The starting design is a 120-residue nanobody that sits against AlpA, a putative DNA-binding transcriptional regulator from Actinomycetes.

The target, possibly a single domain: MSSTATHTDDDLMTVPDVLHVLRPLSKRTFYRWRETGKAPICIRLPNGELRIHRSDFKEWLDSHREQVAA

The starting nanobody: EVQLAESGGGLVEPGGSLRLSCAASGRTSSIYIMGWGRQAPGKQRELVATIFVDGIANYVDSVKGRFTISRDNAKNTVYLQMNSLKPEDTAVYYCNAKWFDSNLYVLESWGQGTQVTVSS

The two are predicted to dock like this:
């Protein structure tokens, strides 16, 4: 059985969606963050386009709230 | 559910400086990004600077090096230090906050605006 995982694919964001939230962040900076491990987890589709689960985007934003050493 | 109150606008000569302040209230623990937008007469509102809770900031090219955004998390307040002001910076400046609702959607709140006028 290959369907045991539950996935919330109805909440996929595109890169433009993410850039709109993060504006005025440039596309170049976003891709540089991907290269350095500082961007949200991205899903690469077979056509090469990227998608981001909304929950992963929130987790990434949460990491920016918790980066301050207590 | 997030309310924003701006202050600090005014009239200044080219090359001058102003510091804007914005205090957030309401569901402030849900805020992930704060920022400043501006709207000049006859133009669309544009975000010019944003800052994450951890202090990472992003700017449009037209203000980079001249404007500095900062935040005081204890006061839920964000500041915009505007230096080397140009007539092109004349606009109503609005505070902005991005926050998540309980359904993980990003919501956006804007303040009432404060006028900045740079006159030659």
């Amino acid at each position: 059985m290959s369907s045991t995982a539950t996935h919330t694919d109805d909440d996929l964001m595109t890169v433009p969606d993410v850039l709109h939230v993060l504006r005025p962040l440039s596309k170049r900076t976003f891709y540089r963050w991907r290269e350095t491990g500082k961007a949200p987890i991205c899903i690469r589709l077979p056509n090469g386009e990227l998608r981001i689960h909304r929950s992963d985007f929130k987790e990434w934003l949460d990491s920016h709230r918790e980066q301050v050493a207590a | 559910e997030v309310q924003l109150a701006e202050s600090g606008g005014g009239l200044v000569e080219p090359g001058g400086s102003l510091r804007l302040s914005c205090a957030a209230s309401g569901r402030t623990s849900s805020i992930y990004i704060m920022g400043w937008g501006r709207q000049a007469p006859g133009k669309q509102r544009e975000l010019v600077a944003t800052i994450f809770v951890d202090g990472i900031a992003n700017y449009v090219d037209s203000v980079k090096g001249r404007f500095t955004i900062s935040r005081d998390n204890a006061k839920n307040t964000v500041y915009l230090q505007m230096n080397s002001l140009k007539p092109e910076d004349t606009a109503v400046y609005y505070c902005n906050a991005k926050w998540f609702d309980s359904n993980l959607y990003v919501l956006e709140s804007w303040g009432q605006g404060t006028q900045v006028t740079v006159s030659s």

Numbering runs sequentially along each chain, without an antibody scheme. All three CDR loops meet the target's helix around Lys58 and Leu61, while CDR2, CDR3 and some framework residues cover its stretch from Val21 to Leu25. Every structure and binding change here is computed by a model, not measured. Mutations are always in the binder, and the residues they touch are the target's.

## Val106 to Ile

Val106, in CDR3, packs against the target's Val21. Versus the starting design, the Ile variant is predicted to bind about equally well. Ile also reaches Met13 and Phe57, but with no apparent gain, so Val stays.

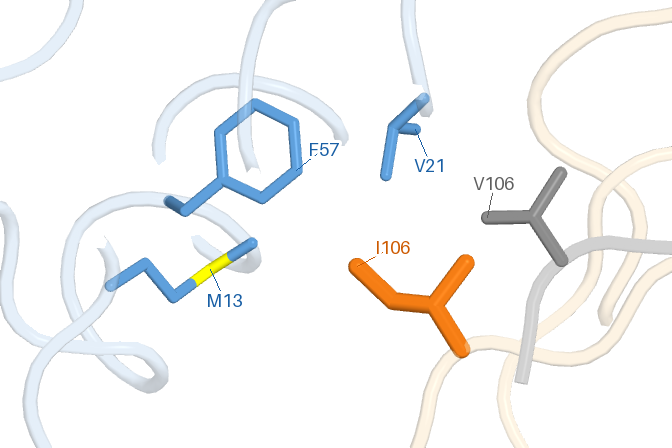
Val106 to Ile beside Met13, Val21 and Phe57, with the old side chain gray, the new one orange and target residues blue. Here and below, any dashes link polar atoms that lie close in one sampled model; the text counts only contacts that most of the models share.

## Phe52 to Asn, Lys98 to Gln

Phe52, in CDR2, lies against Leu22, Trp60, Leu61 and His64. Lys98, in CDR3, touches Val21 near the like-charged Arg23. With both mutations applied, binding is expected to weaken. No reliable pose emerges. Polar Asn may suit that greasy patch poorly, though either mutation could be responsible.

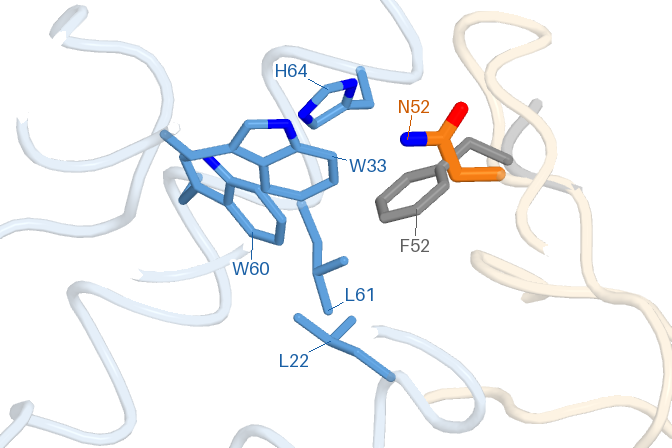
Phe52 to Asn, overlaid on the earlier pose, with Leu22, Trp60, Leu61 and His64.

## Ser30 to Gly, Tyr105 to Asp

Ser30, in CDR1, grazes Arg65, and Tyr105, in CDR3, rests on Arg54. Together these mutations make the binder less sticky in the model. Its placement becomes uncertain, so nothing shows Asp pairing with Arg54, and the two effects cannot be separated.

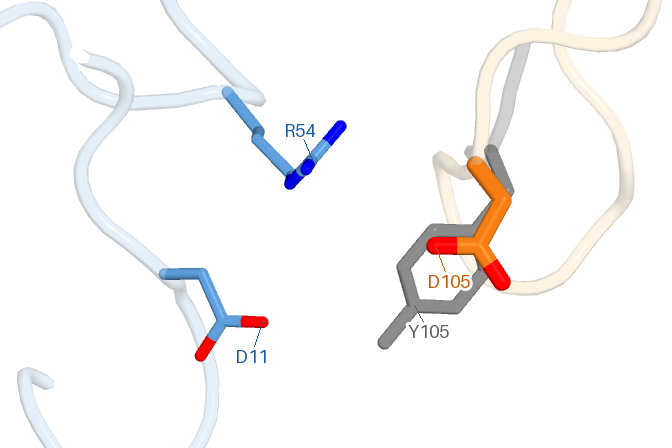
Tyr105 to Asp, with the target's Asp11 and Arg54.

## Tyr59 to His

Tyr59, in CDR2, only brushes Pro24. For His, the predicted verdict is unfavorable. The model cannot settle on a pose, which such a marginal contact does not explain.

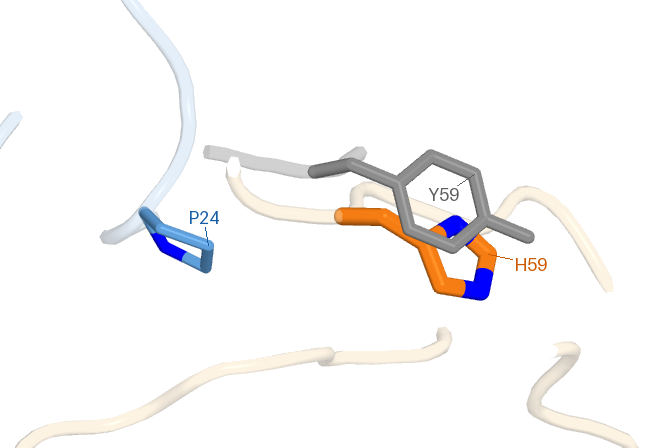
Tyr59 to His beside the target's Pro24.

## Phe100 to Arg

Phe100, in CDR3, packs against Lys58 and Leu61. Compared with the start, the Arg variant is probably the weaker binder. It has no dependable pose, plausibly because a positive charge replaces a nonpolar ring beside Lys58.

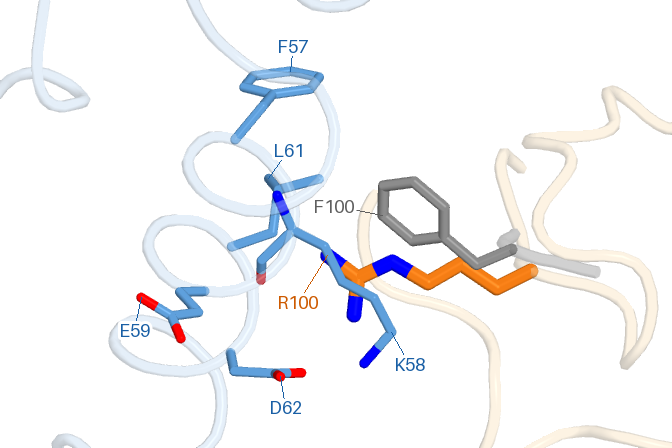
Phe100 to Arg, overlaid on the earlier pose, with Phe57, Lys58, Leu61 and Asp62.

## Ile33 to Leu, Val53 to Lys

Ile33, in CDR1, touches Leu22, and Val53, in CDR2, touches Arg65. With both replaced, binding is predicted to weaken. The docking is unclear. Lys may repel Arg65, but Leu's different branching could also matter.

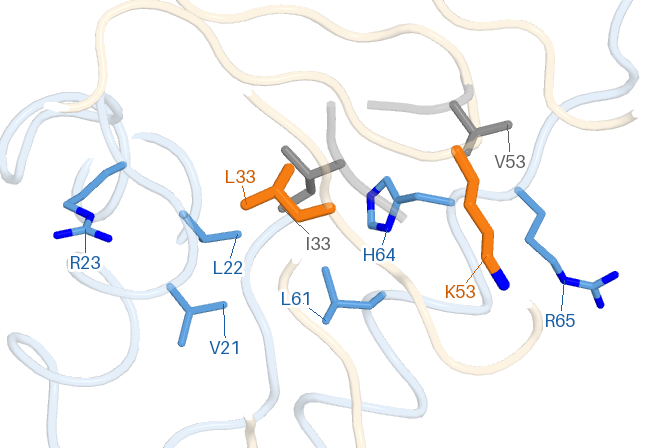
Ile33 to Leu and Val53 to Lys, with Leu22, Leu61 and Arg65.

## Ile33 to Ala

This time Ile33, the neighbor of the target's Leu22, changes alone. Ala leaves the binder less sticky in the model, with no convincing pose. A methyl group is probably too small to maintain the hydrophobic packing.

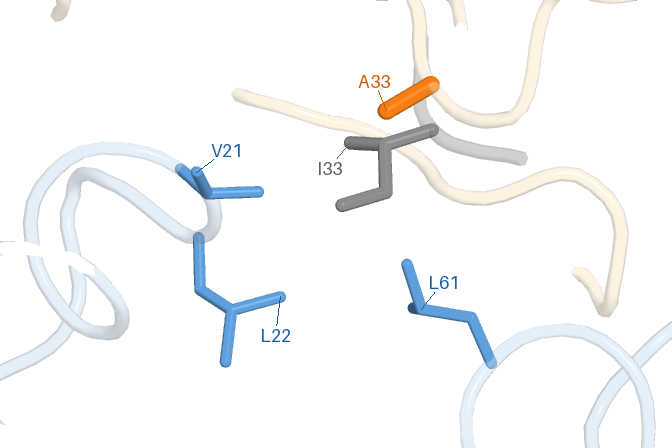
Ile33 to Ala, with Val21, Leu22 and Leu61.

## Phe52 to Arg

Here Arg takes Phe52's place against Leu22, Trp60, Leu61 and His64. The computed verdict is unfavorable, and the pose is unresolved. Burying a charge on this largely nonpolar surface is likely costly.

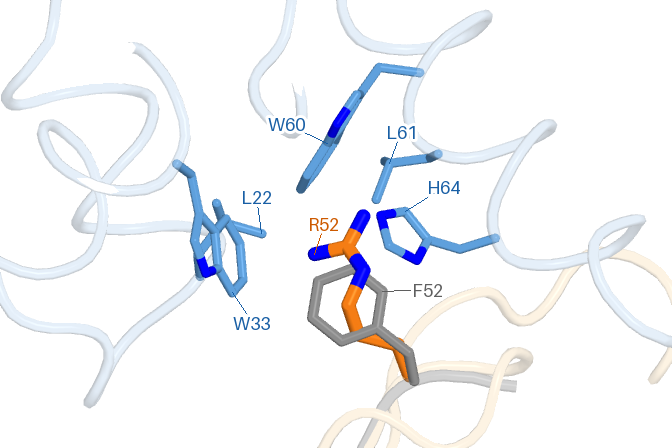
Phe52 to Arg, overlaid on the earlier pose, with Leu22, Trp60, Leu61 and His64.

## Lys98 to Trp

Lys98 packs on Val21, with its positive charge close to Arg23. Against the starting design, the Trp variant is expected to bind more weakly. No trustworthy pose appears. Any relief from repulsion may be outweighed by the difficulty of fitting a rigid, bulky ring.

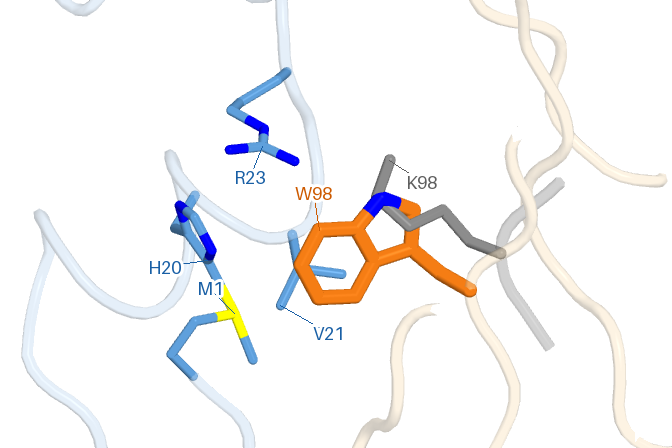
Lys98 to Trp, with His20, Val21 and Arg23.

## Phe52 to Leu

Leu now replaces the Phe52 ring that contacts Leu22, Trp60, Leu61 and His64. Predicted binding strengthens greatly, making this the best design so far. Leu packs on Trp60 and His64, while the binder's Ile56 gains contact with Trp33 and its Tyr32 packs on Lys58. A smaller side chain that is still hydrophobic seems to let the neighboring residues settle closer.

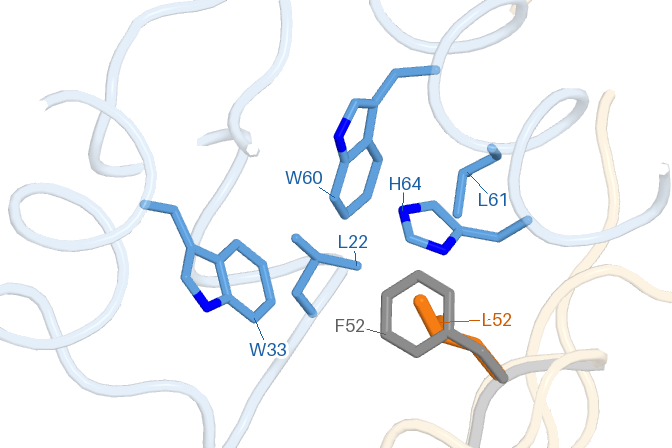
Phe52 to Leu, with Leu22, Trp33, Trp60, Leu61 and His64.

## Ile56 to Leu

In the Leu52 design, CDR2's Ile56 leans on Trp33. Leu makes the binder stickier in the model and is carried forward. Its partner is still Trp33, so the gain may come from a shape that fits the ring better.

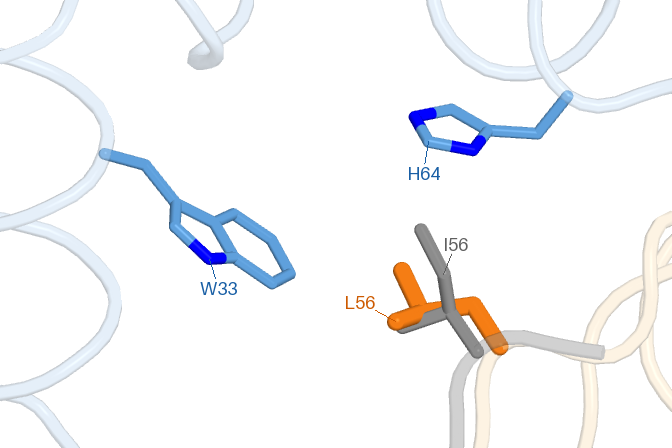
Ile56 to Leu, with Trp33 and His64.

## Leu52 to Phe, Leu56 to Val

Leu52 now contacts Trp60, Leu61 and His64, and Leu56 contacts Trp33. For this pair of mutations, the predicted verdict is strongly unfavorable, with no secure pose. Restoring Phe presumably undoes the earlier gain, and the shorter Val may add to the loss.

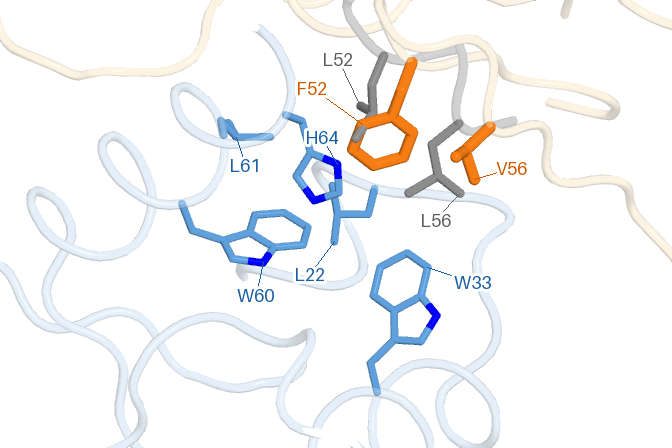
Leu52 to Phe and Leu56 to Val, with Trp33, Trp60, Leu61 and His64.

## Tyr32 to Ser

Tyr32, in CDR1, hydrogen-bonds to Lys58 and Asp62 and packs against them, Leu61 and Arg65. Versus the best design so far, the Ser variant is probably the weaker binder. Ser only skims Leu61, and the binder's Asp54 loses its backbone hydrogen bond to His64. Ser keeps a hydroxyl but apparently lacks the reach to use it.

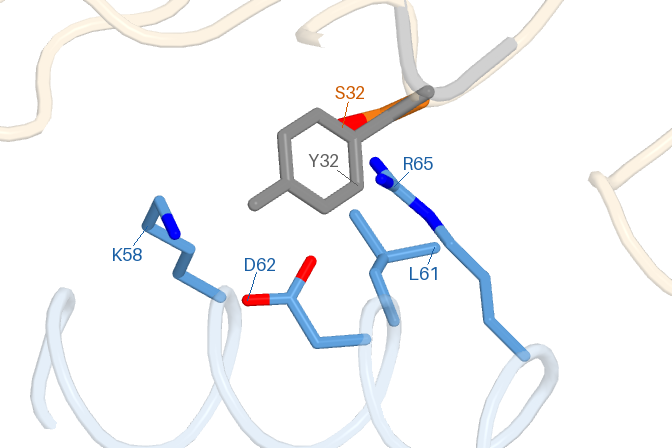
Tyr32 to Ser, with Lys58, Leu61, Asp62 and Arg65.

## Val53 to Glu, Asn58 to Trp

In CDR2, Val53 packs on Arg65, and Asn58 on Pro24 and Leu25. With both mutations applied, predicted binding strengthens, and both are carried forward. Glu adds a salt bridge to Arg65. Trp keeps Asn's partners, reaches Leu22 and Trp33, and hydrogen-bonds to the Leu22 backbone. Either or both could outweigh the packing lost elsewhere, between binder Tyr32 and target Lys58 and between binder Thr50 and target Pro24.

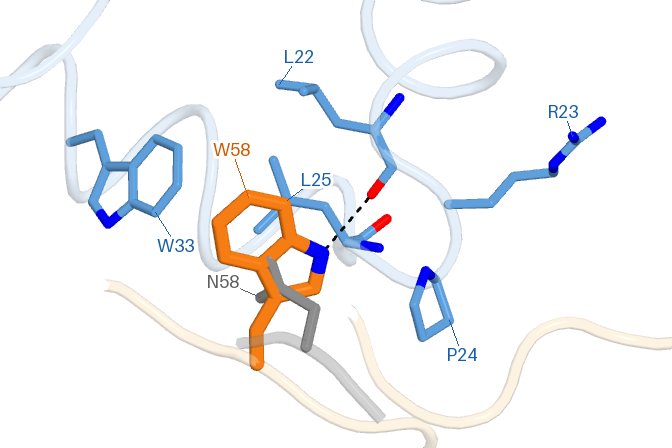
Asn58 to Trp, with Leu22, Pro24, Leu25 and Trp33.

## Ile33 to Val, Trp58 to Ser

Ile33 now rests on Leu61, while Trp58 spans Leu22, Pro24, Leu25 and Trp33. These mutations render the binder less sticky in the model. Val hardly reaches Leu22 or Leu61, and Ser keeps only Pro24 and Leu25, losing the backbone hydrogen bond. The binder's Thr50 regains Pro24, but lost packing at either mutated site probably counts for more.

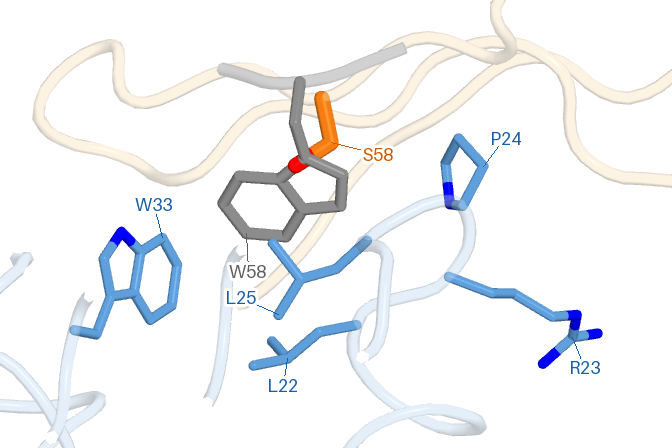
Trp58 to Ser, with Leu22, Pro24, Leu25 and Trp33.

## Leu52 to Trp

Leu52 sits against Trp60, Leu61 and His64. For Trp, the computed verdict is strongly unfavorable, and no clear pose survives. As with Phe, an aromatic ring appears too large for this spot.

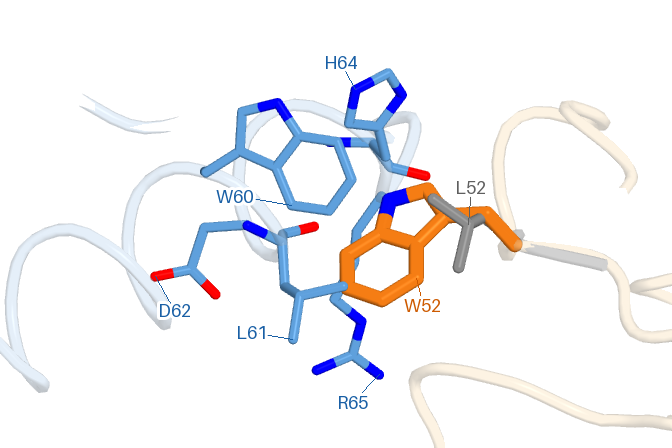
Leu52 to Trp, overlaid on the earlier pose, with Trp60, Leu61 and His64.

## Tyr105 to Lys

Tyr105 lies along Arg54. Versus the best design so far, the Lys variant is probably an equally good binder. Lys packs on Arg54 too, despite the like charge, suggesting that the ring is dispensable. Tyr stays.

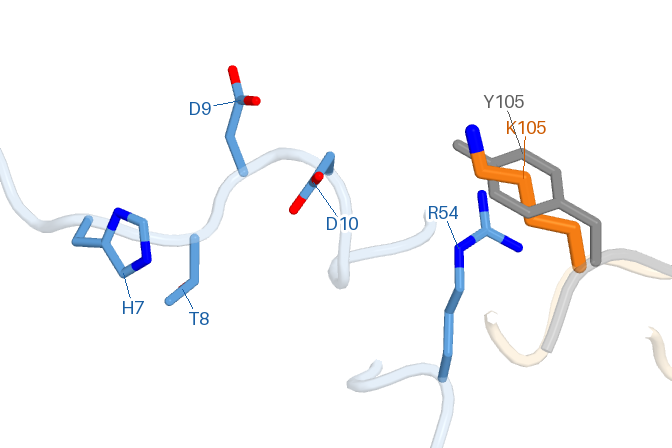
Tyr105 to Lys, with the target's Asp9, Asp10 and Arg54.

## Ser30 to Lys

Ser30 makes only glancing contact with Arg65. With Lys in its place, predicted binding is essentially unchanged. Lys is just as peripheral, which likely explains the tolerance, and Ser is kept.

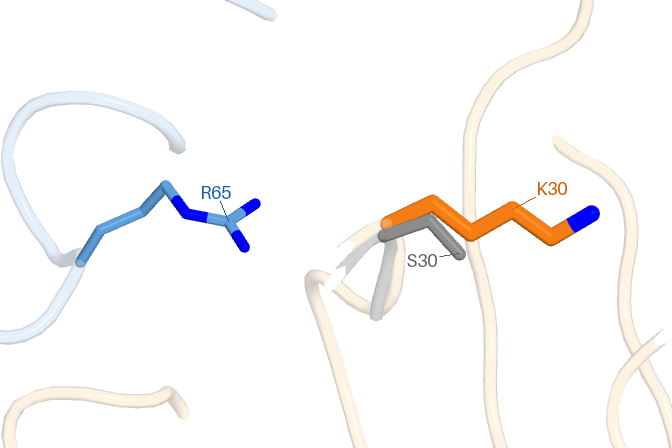
Ser30 to Lys beside the target's Arg65.

## Phe100 to His

Phe100 now packs against Phe57, Lys58 and Leu61. His makes the binder far less sticky in the model, with no credible pose. Together with the Arg result, this suggests that the site needs a nonpolar side chain, and that a polar ring will not substitute.

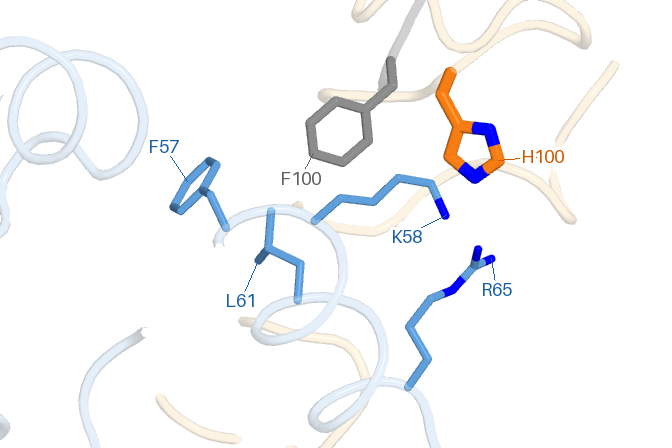
Phe100 to His, overlaid on the earlier pose, with Phe57, Lys58 and Leu61.

## What the predictions favor

The best design overall carries Phe52 to Leu, Val53 to Glu, Ile56 to Leu and Asn58 to Trp. It is predicted to bind far better than the start, with a confidently modelled interface.

Its sequence: EVQLAESGGGLVEPGGSLRLSCAASGRTSSIYIMGWGRQAPGKQRELVATILEDGLAWYVDSVKGRFTISRDNAKNTVYLQMNSLKPEDTAVYYCNAKWFDSNLYVLESWGQGTQVTVSS

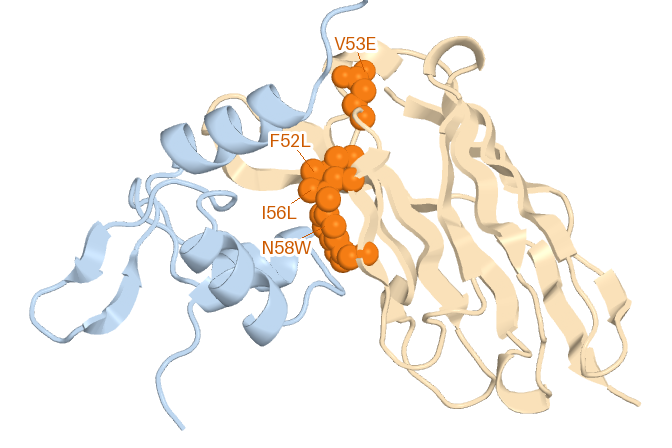
The final complex, with the target pale blue, the binder pale orange and side chains that differ from the start as orange spheres.

The predictions favor well-fitted hydrophobic packing against the target's Trp60, Leu61 and their neighbors. In the binder, that means a medium-sized Leu at 52, Ile at 33 and Phe at 100, with Leu at 56 facing the target's Trp33. Tyr at 32 supplies both packing and hydrogen bonds along the helix. Glu at 53, opposite Arg65, and Trp at 58, over Leu22 to Leu25, are favored as a pair, with their separate shares unknown.

Binder positions 30, 105 and 106 tolerate some substitutions without gaining from them. The predictions argue against aromatic or charged side chains at 52, polar ones at 100, much smaller ones at 32 or 33, Trp at 98 and His at 59.